# Fitting a helical minibinder to a YdhG-like protein

This site on a bacterial YdhG-like domain-containing protein poses a mixed chemical problem. Tyrosines and methionines offer nonpolar packing, but they lie among polar groups and are flanked by lysines and arginines. A binder has to cover the greasy surface while replacing the hydrogen bonds that its neighbors make with water.

Target sequence: MPSTVEEYLESLPEDRRGIVSELRRVILDNLPEGYEEGFQYGMIGYYIPLQRYPATYNKQALSYVALASQKNHLSLYLMGVYANPGGEVEFRDRWAATGKKLDMGKSCVRFRKLEDLPLDLIAETVAGVSVDDYIARYESSRSR

Starting binder, 66 residues: GYIKLFARMLREAEDNLAPVEVWLIFWQVYQKILEDGEEEAVDELLKAHDIVLENIDNIREVLKQF

Backbone model:
């Protein structure tokens, strides 16, 4: 199994590598300060490093975005969608307004091609929650 | 199988998990699937993950069906 993002990309078929690479660029271009990229759990992850925020469940870095190429589709996890009240509804409404089909359960957005994704909406979503705001939301959810 | 592993890890976790913590537990099982070379199991695990998240306030009750 790969141990770095670069090794993961090299391990992918050419078509999947192209899709993952372009979406990685969109994420990195829009990721708020303080999140880090790494390869975790068989996917590219974007997370708050433990050095910044160690008070997490099982001492695992608090994940914000993740991206994986899977056998039958790709999966994009956008945890920031749930960070604010009404965020999931707003995201689904904005996606519908683009005219593109959304395949999203409660876990991830599933897709097969870049043209399946409204990349401007993805970029805004990635940019949407600062590290400080995400920590505050996480702490609120734990205290309920 | 992997769904039973997912369910066991959720039962061993604290009550009132945040959605991000359920995702973390799912990702640990996903990593195990990849390490075992059993990628075919991912789609069924994703379905189980969705069911748990749809019932986040009643995880213990939902797990009885796994």
């Amino acid at each position: 199994m790969p141990s770095t993002v670069e090794e993961y990309l090299e391990s992918l078929p050419e078509d999947r590598r192209g899709i993952v690479s372009e979406l990685r660029r969109v994420i990195l271009d829009n990721l708020p300060e303080g999140y880090e990229e790494g390869f975790q759990y068989g996917m590219i992850g974007y997370y708050i490093p433990l050095q910044r925020y160690p008070a997490t469940y099982n001492k695992q870095a608090l994940s914000y975005v993740a991206l994986a190429s899977q056998k039958n589709h790709l999966s994009l996890y956008l945890m920031g969608v749930y960070a604010n009240p009404g965020g999931e509804v707003e995201f689904r409404d904005r996606w519908a307004a683009t005219g593109k089909k959304l395949d999203m359960g409660k876990s991830c957005v599933r897709f097969r091609k870049l043209e399946d994704l409204p990349l401007d909406l993805i970029a805004e979503t990635v940019a949407g929650v600062s590290v400080d705001d995400y920590i505050a939301r996480y702490e609120s959810s734990r205290s309920r | 199988g992997y769904i039973k592993l997912f369910a066991r890890m959720l039962r061993e976790a604290e009550d009132n998990l945040a959605p991000v913590e359920v995702w973390l537990i799912f990702w640990q099982v996903y990593q195990k699937i990849l390490e075992d070379g059993e990628e075919e199991a991912v789609d069924e695990l994703l379905k189980a993950h969705d069911i748990v998240l749809e019932n986040i306030d009643n995880i213990r009750e939902v797990l009885k069906q796994f």

All structures and outcomes here are predicted, and none is measured.

The binder's helix 2 lies against target Y41, M43, Y77 and Y138, while acidic residues on helix 3 meet target K71, N72 and the G105–S107 loop. Each trial introduces mutations into the parent sequence, meaning the best binder so far, and is compared with it.

## Trial 1: E39V and E40R

The pair E39V and E40R is likely a setback. In the parent's helix 3, E39 hydrogen-bonds to the backbone of target K71, and E40 forms a salt bridge with its side chain. V39 holds no lasting contact, R40 only grazes the lysine, and binder D43 loses its hydrogen bond to target N72. Placing a positive charge beside lysine plausibly hurts, though neither mutation is tested alone.

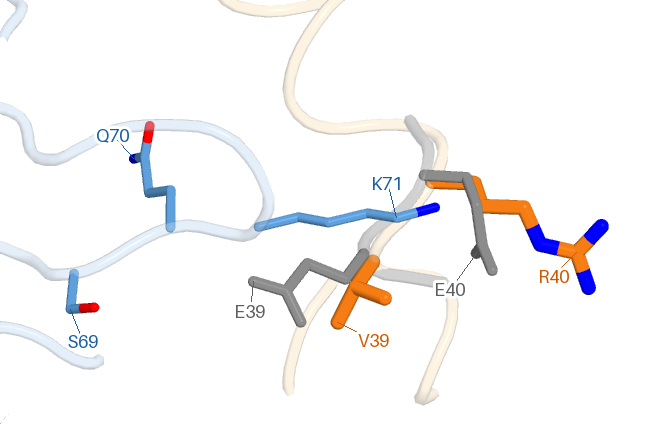
E39V and E40R near target K71, with old side chains gray, new ones orange and target residues blue. These views use one predicted model apiece and draw its polar contacts as dashes; some don't hold up in repeat predictions, and the text doesn't count them.

## Trial 2: D50W

With D50W, predicted binding deteriorates sharply relative to the parent sequence. This helix 3 aspartate hydrogen-bonds to target K106 and S107 and pairs with target R110. The mutant cannot be placed reliably, but a bulky, neutral indole presumably cannot replace a carboxylate that accepts hydrogen bonds and balances a charge.

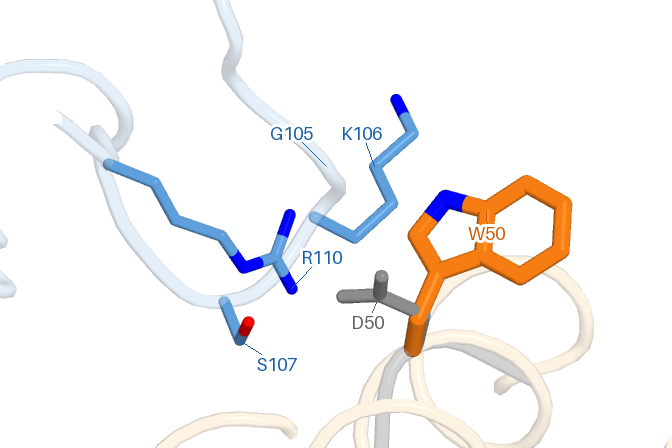
D50W overlaid on the parent's pose, beside target K106, S107 and R110.

## Trial 3: L17W and I25Y

Per the model, L17W with I25Y probably impairs recognition of the target severely. The binder's loop residue L17 and helix 2 residue I25 both rest against target Y57. Two larger aromatics may crowd that tyrosine, but no dependable complex emerges to show it.

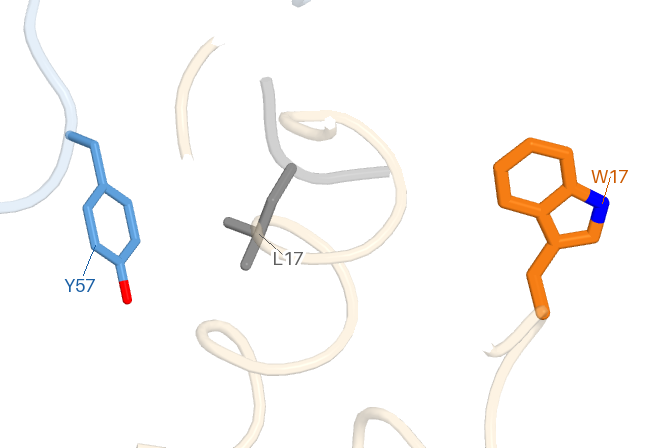
L17W overlaid on the parent's pose, beside target Y57.

## Trial 4: E21Y and L46R

Computed affinity following E21Y and L46R turns out far lower. On helix 2, E21 hydrogen-bonds to target Y138 and forms a salt bridge with target R142. On helix 3, L46 sits loosely near target Y77 and R110. The variant's placement is uncertain, and either losing the salt bridge or bringing two arginines together could be responsible.

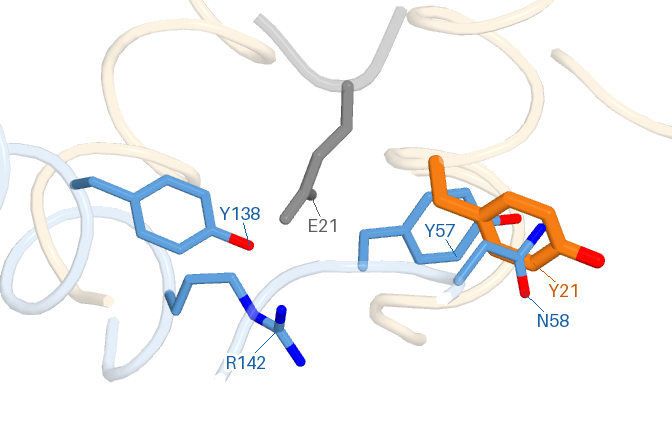
E21Y overlaid on the parent's pose, near target Y57, Y138 and R142.

## Trial 5: D43Q

Predicted affinity after D43Q stands far below that of the parent sequence. D43 on helix 3 hydrogen-bonds to target N72, whereas the variant with the longer, neutral glutamine finds no convincing binding position. That bond alone does not explain so large an effect.

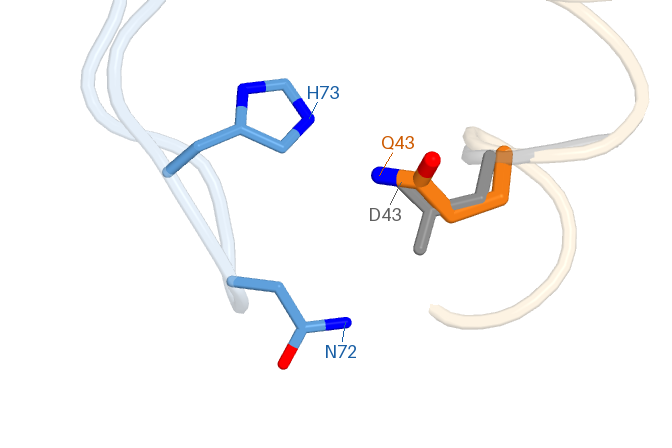
D43Q overlaid on the parent's pose, near target N72 and H73.

## Trial 6: A13V

In mutant A13V, modelled target binding is greatly diminished. The alanine, in a binder loop, only brushes target Y57, and the valine variant yields no trustworthy complex. The contacts leave this unexplained, although a branched side chain might distort the loop.

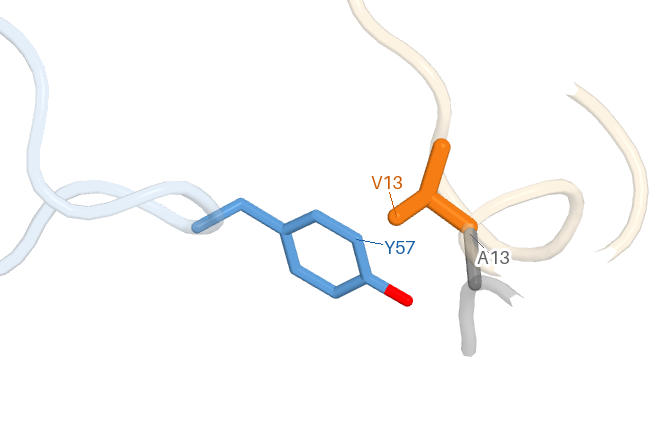
A13V beside target Y57.

## Trial 7: W27G

W27G is likely a large improvement. In the middle of helix 2, W27 lies against target Y41, M43, S63, A66 and Y77, while glycine hardly reaches even Y41. Its neighbors take over: binder W23 gains packing against target Y41 and M43, and binder F26 against M43. Binder D43 gives up its bond to target N72.

Glycine usually destabilizes a helix, so the gain suggests that the tryptophan keeps its neighbors from seating well. A residue rich in contacts can still be an obstacle. W27G joins the parent sequence.

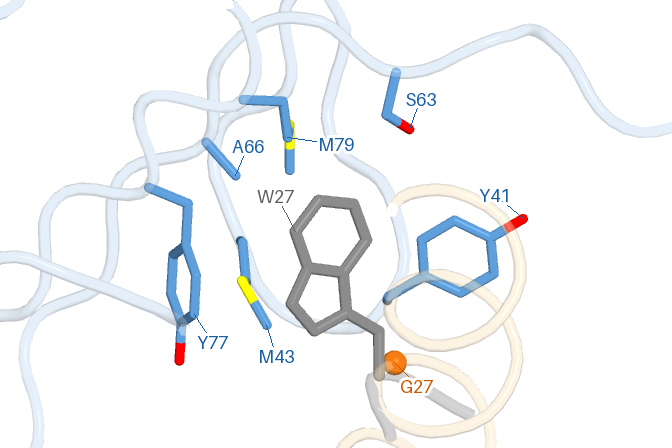
W27G among target Y41, M43, S63, A66 and Y77.

## Trial 8: N16D and D43H

With N16D and D43H, expected binding deteriorates steeply against the new parent. Binder loop residue N16 only skims target R144, as D43 does target N72 and H73, and neither replacement keeps a stable contact. Binder H49 and D50 also lose interactions with target S107, so helix 3 may shift, through either mutation or both.

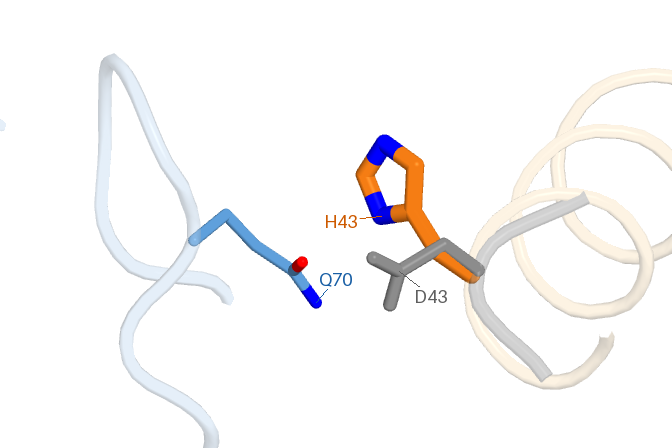
D43H near target Q70, with the parent overlaid on the new pose.

## Trial 9: L24Q and L46H

According to the model, L24Q with L46H probably enhances recognition of the target. On helix 2, L24 simply leans on target Y41 and Q60. Q24 keeps the tyrosine packing and hydrogen-bonds to target Y41, N58, S63 and the A61 backbone. On helix 3, H46 replaces a loosely fitting leucine, bonding to target Y77 and resting against target C108.

Binder N16 also gains bonds to target R142, while binder L17 and E21 release target Y57. Both new side chains appear to satisfy polar groups that leucine cannot, but their separate contributions are unknown. Both are carried forward with W27G.

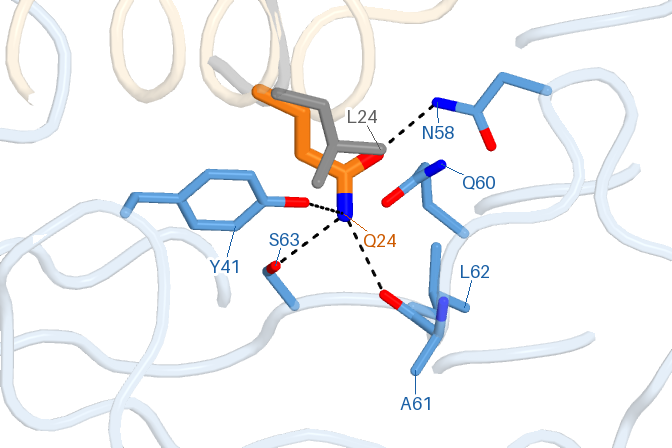
L24Q among target Y41, N58, A61 and S63.

## Trial 10: V20W and I56L

Modelled affinity following V20W and I56L turns out lower. V20 on helix 2 fits against target L62, S63 and Y138, and tryptophan extends to target Y134, R137 and S141. However, binder Q24 loses its bond to target Y41, and the binder backbone at loop positions 17 and 56 lets go of target R144. The added bulk may displace better interactions, though I56L could share the blame.

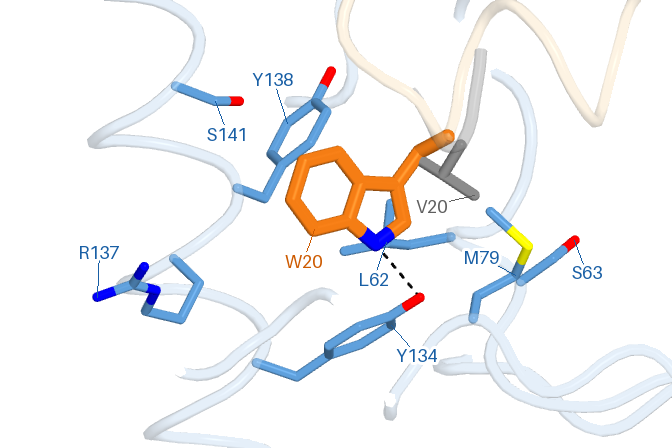
V20W near target L62, Y134, Y138 and S141.

## Trial 11: Y30Q and D57N

Expected affinity after Y30Q and D57N stands below the parent's. On helix 2, Y30 covers target M43 and Q70, whereas glutamine offers only a hydrogen bond to the latter. At binder loop position 57, a salt bridge to target R144 becomes a hydrogen bond. Binder Q24 also loses its bond to target Y41. Reduced packing and charge pairing may both contribute.

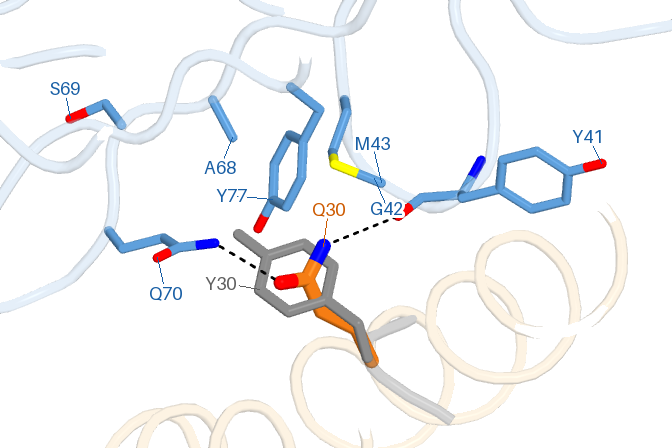
Y30Q near target M43 and Q70.

## Trial 12: Q24D

In mutant Q24D, predicted target binding is about preserved. Aspartate keeps the hydrogen bonds to target Y41 and N58 and packs against target Q60, but lacks the bonds to target S63 and A61. Part of this polar network seems to suffice. The parent keeps Q24.

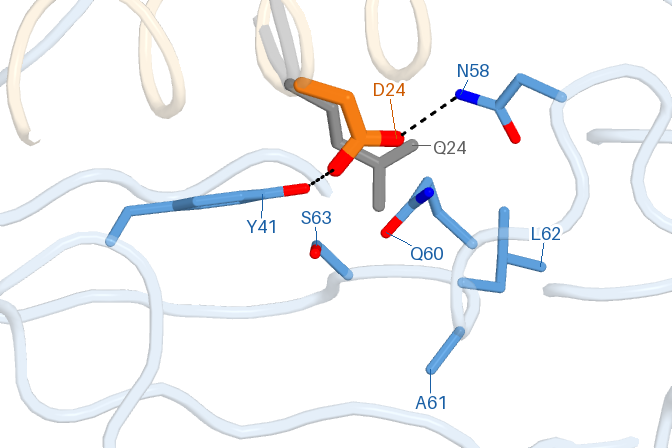
Q24D among target Y41, N58, Q60 and S63.

## Trial 13: E21D

E21D is likely a wash. The shorter acid retains the hydrogen bond to target Y138 and the salt bridge with target R142. New packing against target Y57 may offset the bonds that binder Q24 loses to target N58 and A61. E21 stays.

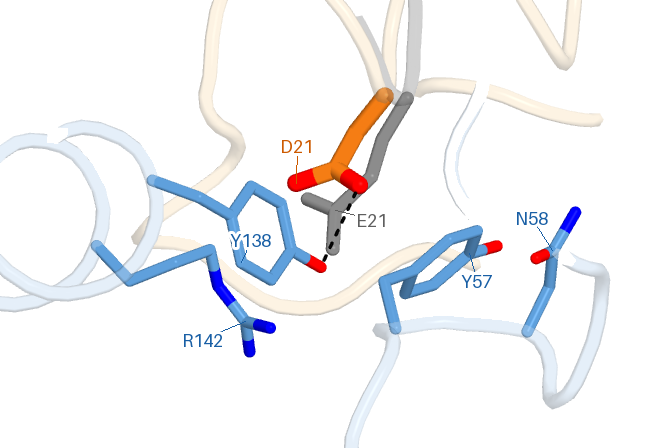
E21D near target Y57, Y138 and R142.

## Trial 14: E35V and D43L

With E35V and D43L, computed binding persists essentially unchanged. Either residue at position 35 of helix 2 merely grazes target M1, and L43 gives up only faint contacts with target N72 and H73. Position 43 therefore need not be acidic in this background, perhaps because its hydrogen bond is already gone. Neither mutation is kept.

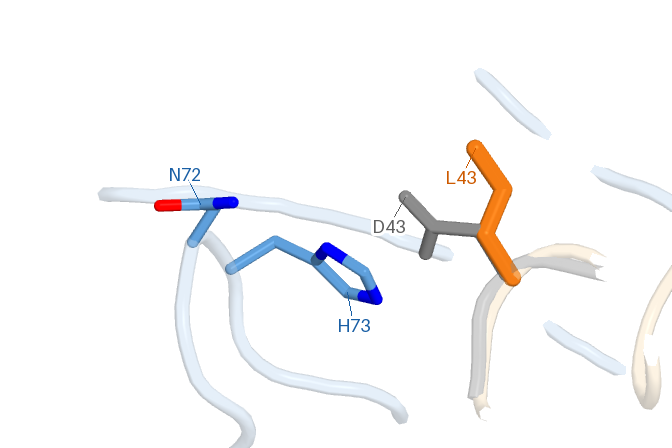
D43L near target N72 and H73.

## Trial 15: E39D

Per the model, E39D probably leaves recognition of the target intact. In this parent E39 scarcely reaches target K71, and aspartate makes no lasting contact. Binder L17, I56 and D57 lose their links to target R144 at little apparent cost, which cautions against blaming earlier setbacks on that arginine alone. E39 stays.

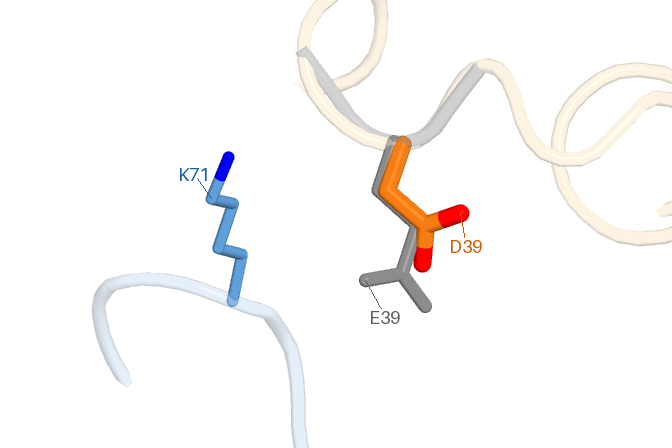
E39D beside target K71.

## Trial 16: L17R and G27M

Predicted affinity following L17R and G27M turns out lower. R17 loses the backbone hydrogen bond that leucine makes to target R144. M27 presses against target Y41 and M43, which glycine only skims, while binder W23 loses its packing and Q24 its hydrogen bond with that tyrosine. This fits the crowding inferred for W27, although G27M is not isolated. Neither mutation is kept.

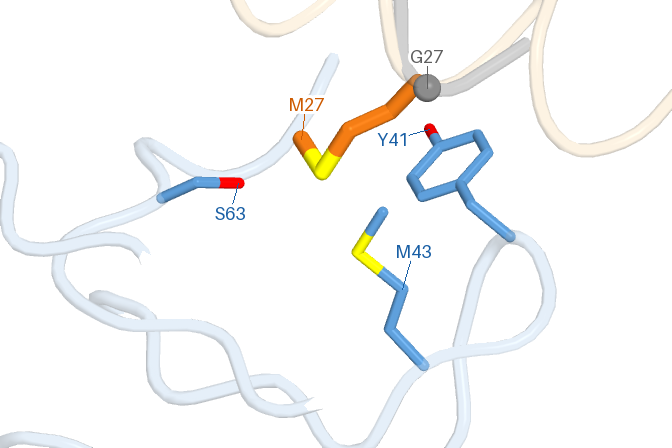
G27M near target Y41, M43 and S63.

## The resulting design

The best design combines L24Q, W27G and L46H. Its interface is modelled with confidence, and it is predicted to bind far better than the starting binder.

Final sequence: GYIKLFARMLREAEDNLAPVEVWQIFGQVYQKILEDGEEEAVDELHKAHDIVLENIDNIREVLKQF

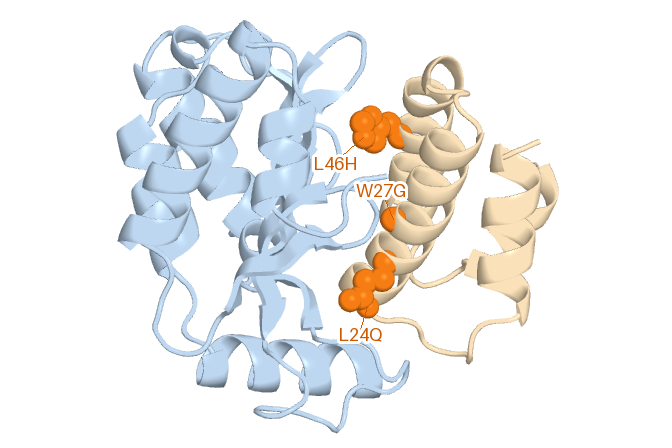
The final complex, with the target pale blue, the binder pale orange and the changes L24Q, W27G and L46H as orange spheres.

## What this target wants from a binder

The predictions favor a helix 2 with glycine at position 27, apparently leaving W23 room to settle against target Y41 and M43. They favor a hydrogen-bonding glutamine or aspartate at binder position 24, together with histidine at 46 facing target Y77. Around this center, the preferred binders keep a compact valine at 20, tyrosine at 30, either acid at 21 for target R142, glutamate at 40 for target K71, and aspartate at 50 for the target's K106 loop.

Binder positions 35 and 39 look more forgiving, while the tolerance of 43 seems to depend on the replacement or its background. The predictions disfavor valine at 13 and tryptophan at 27 or 50. Less certainly, since these come from paired mutations, they disfavor large aromatics at 17, 20, 21 and 25, and arginines facing the target's basic residues.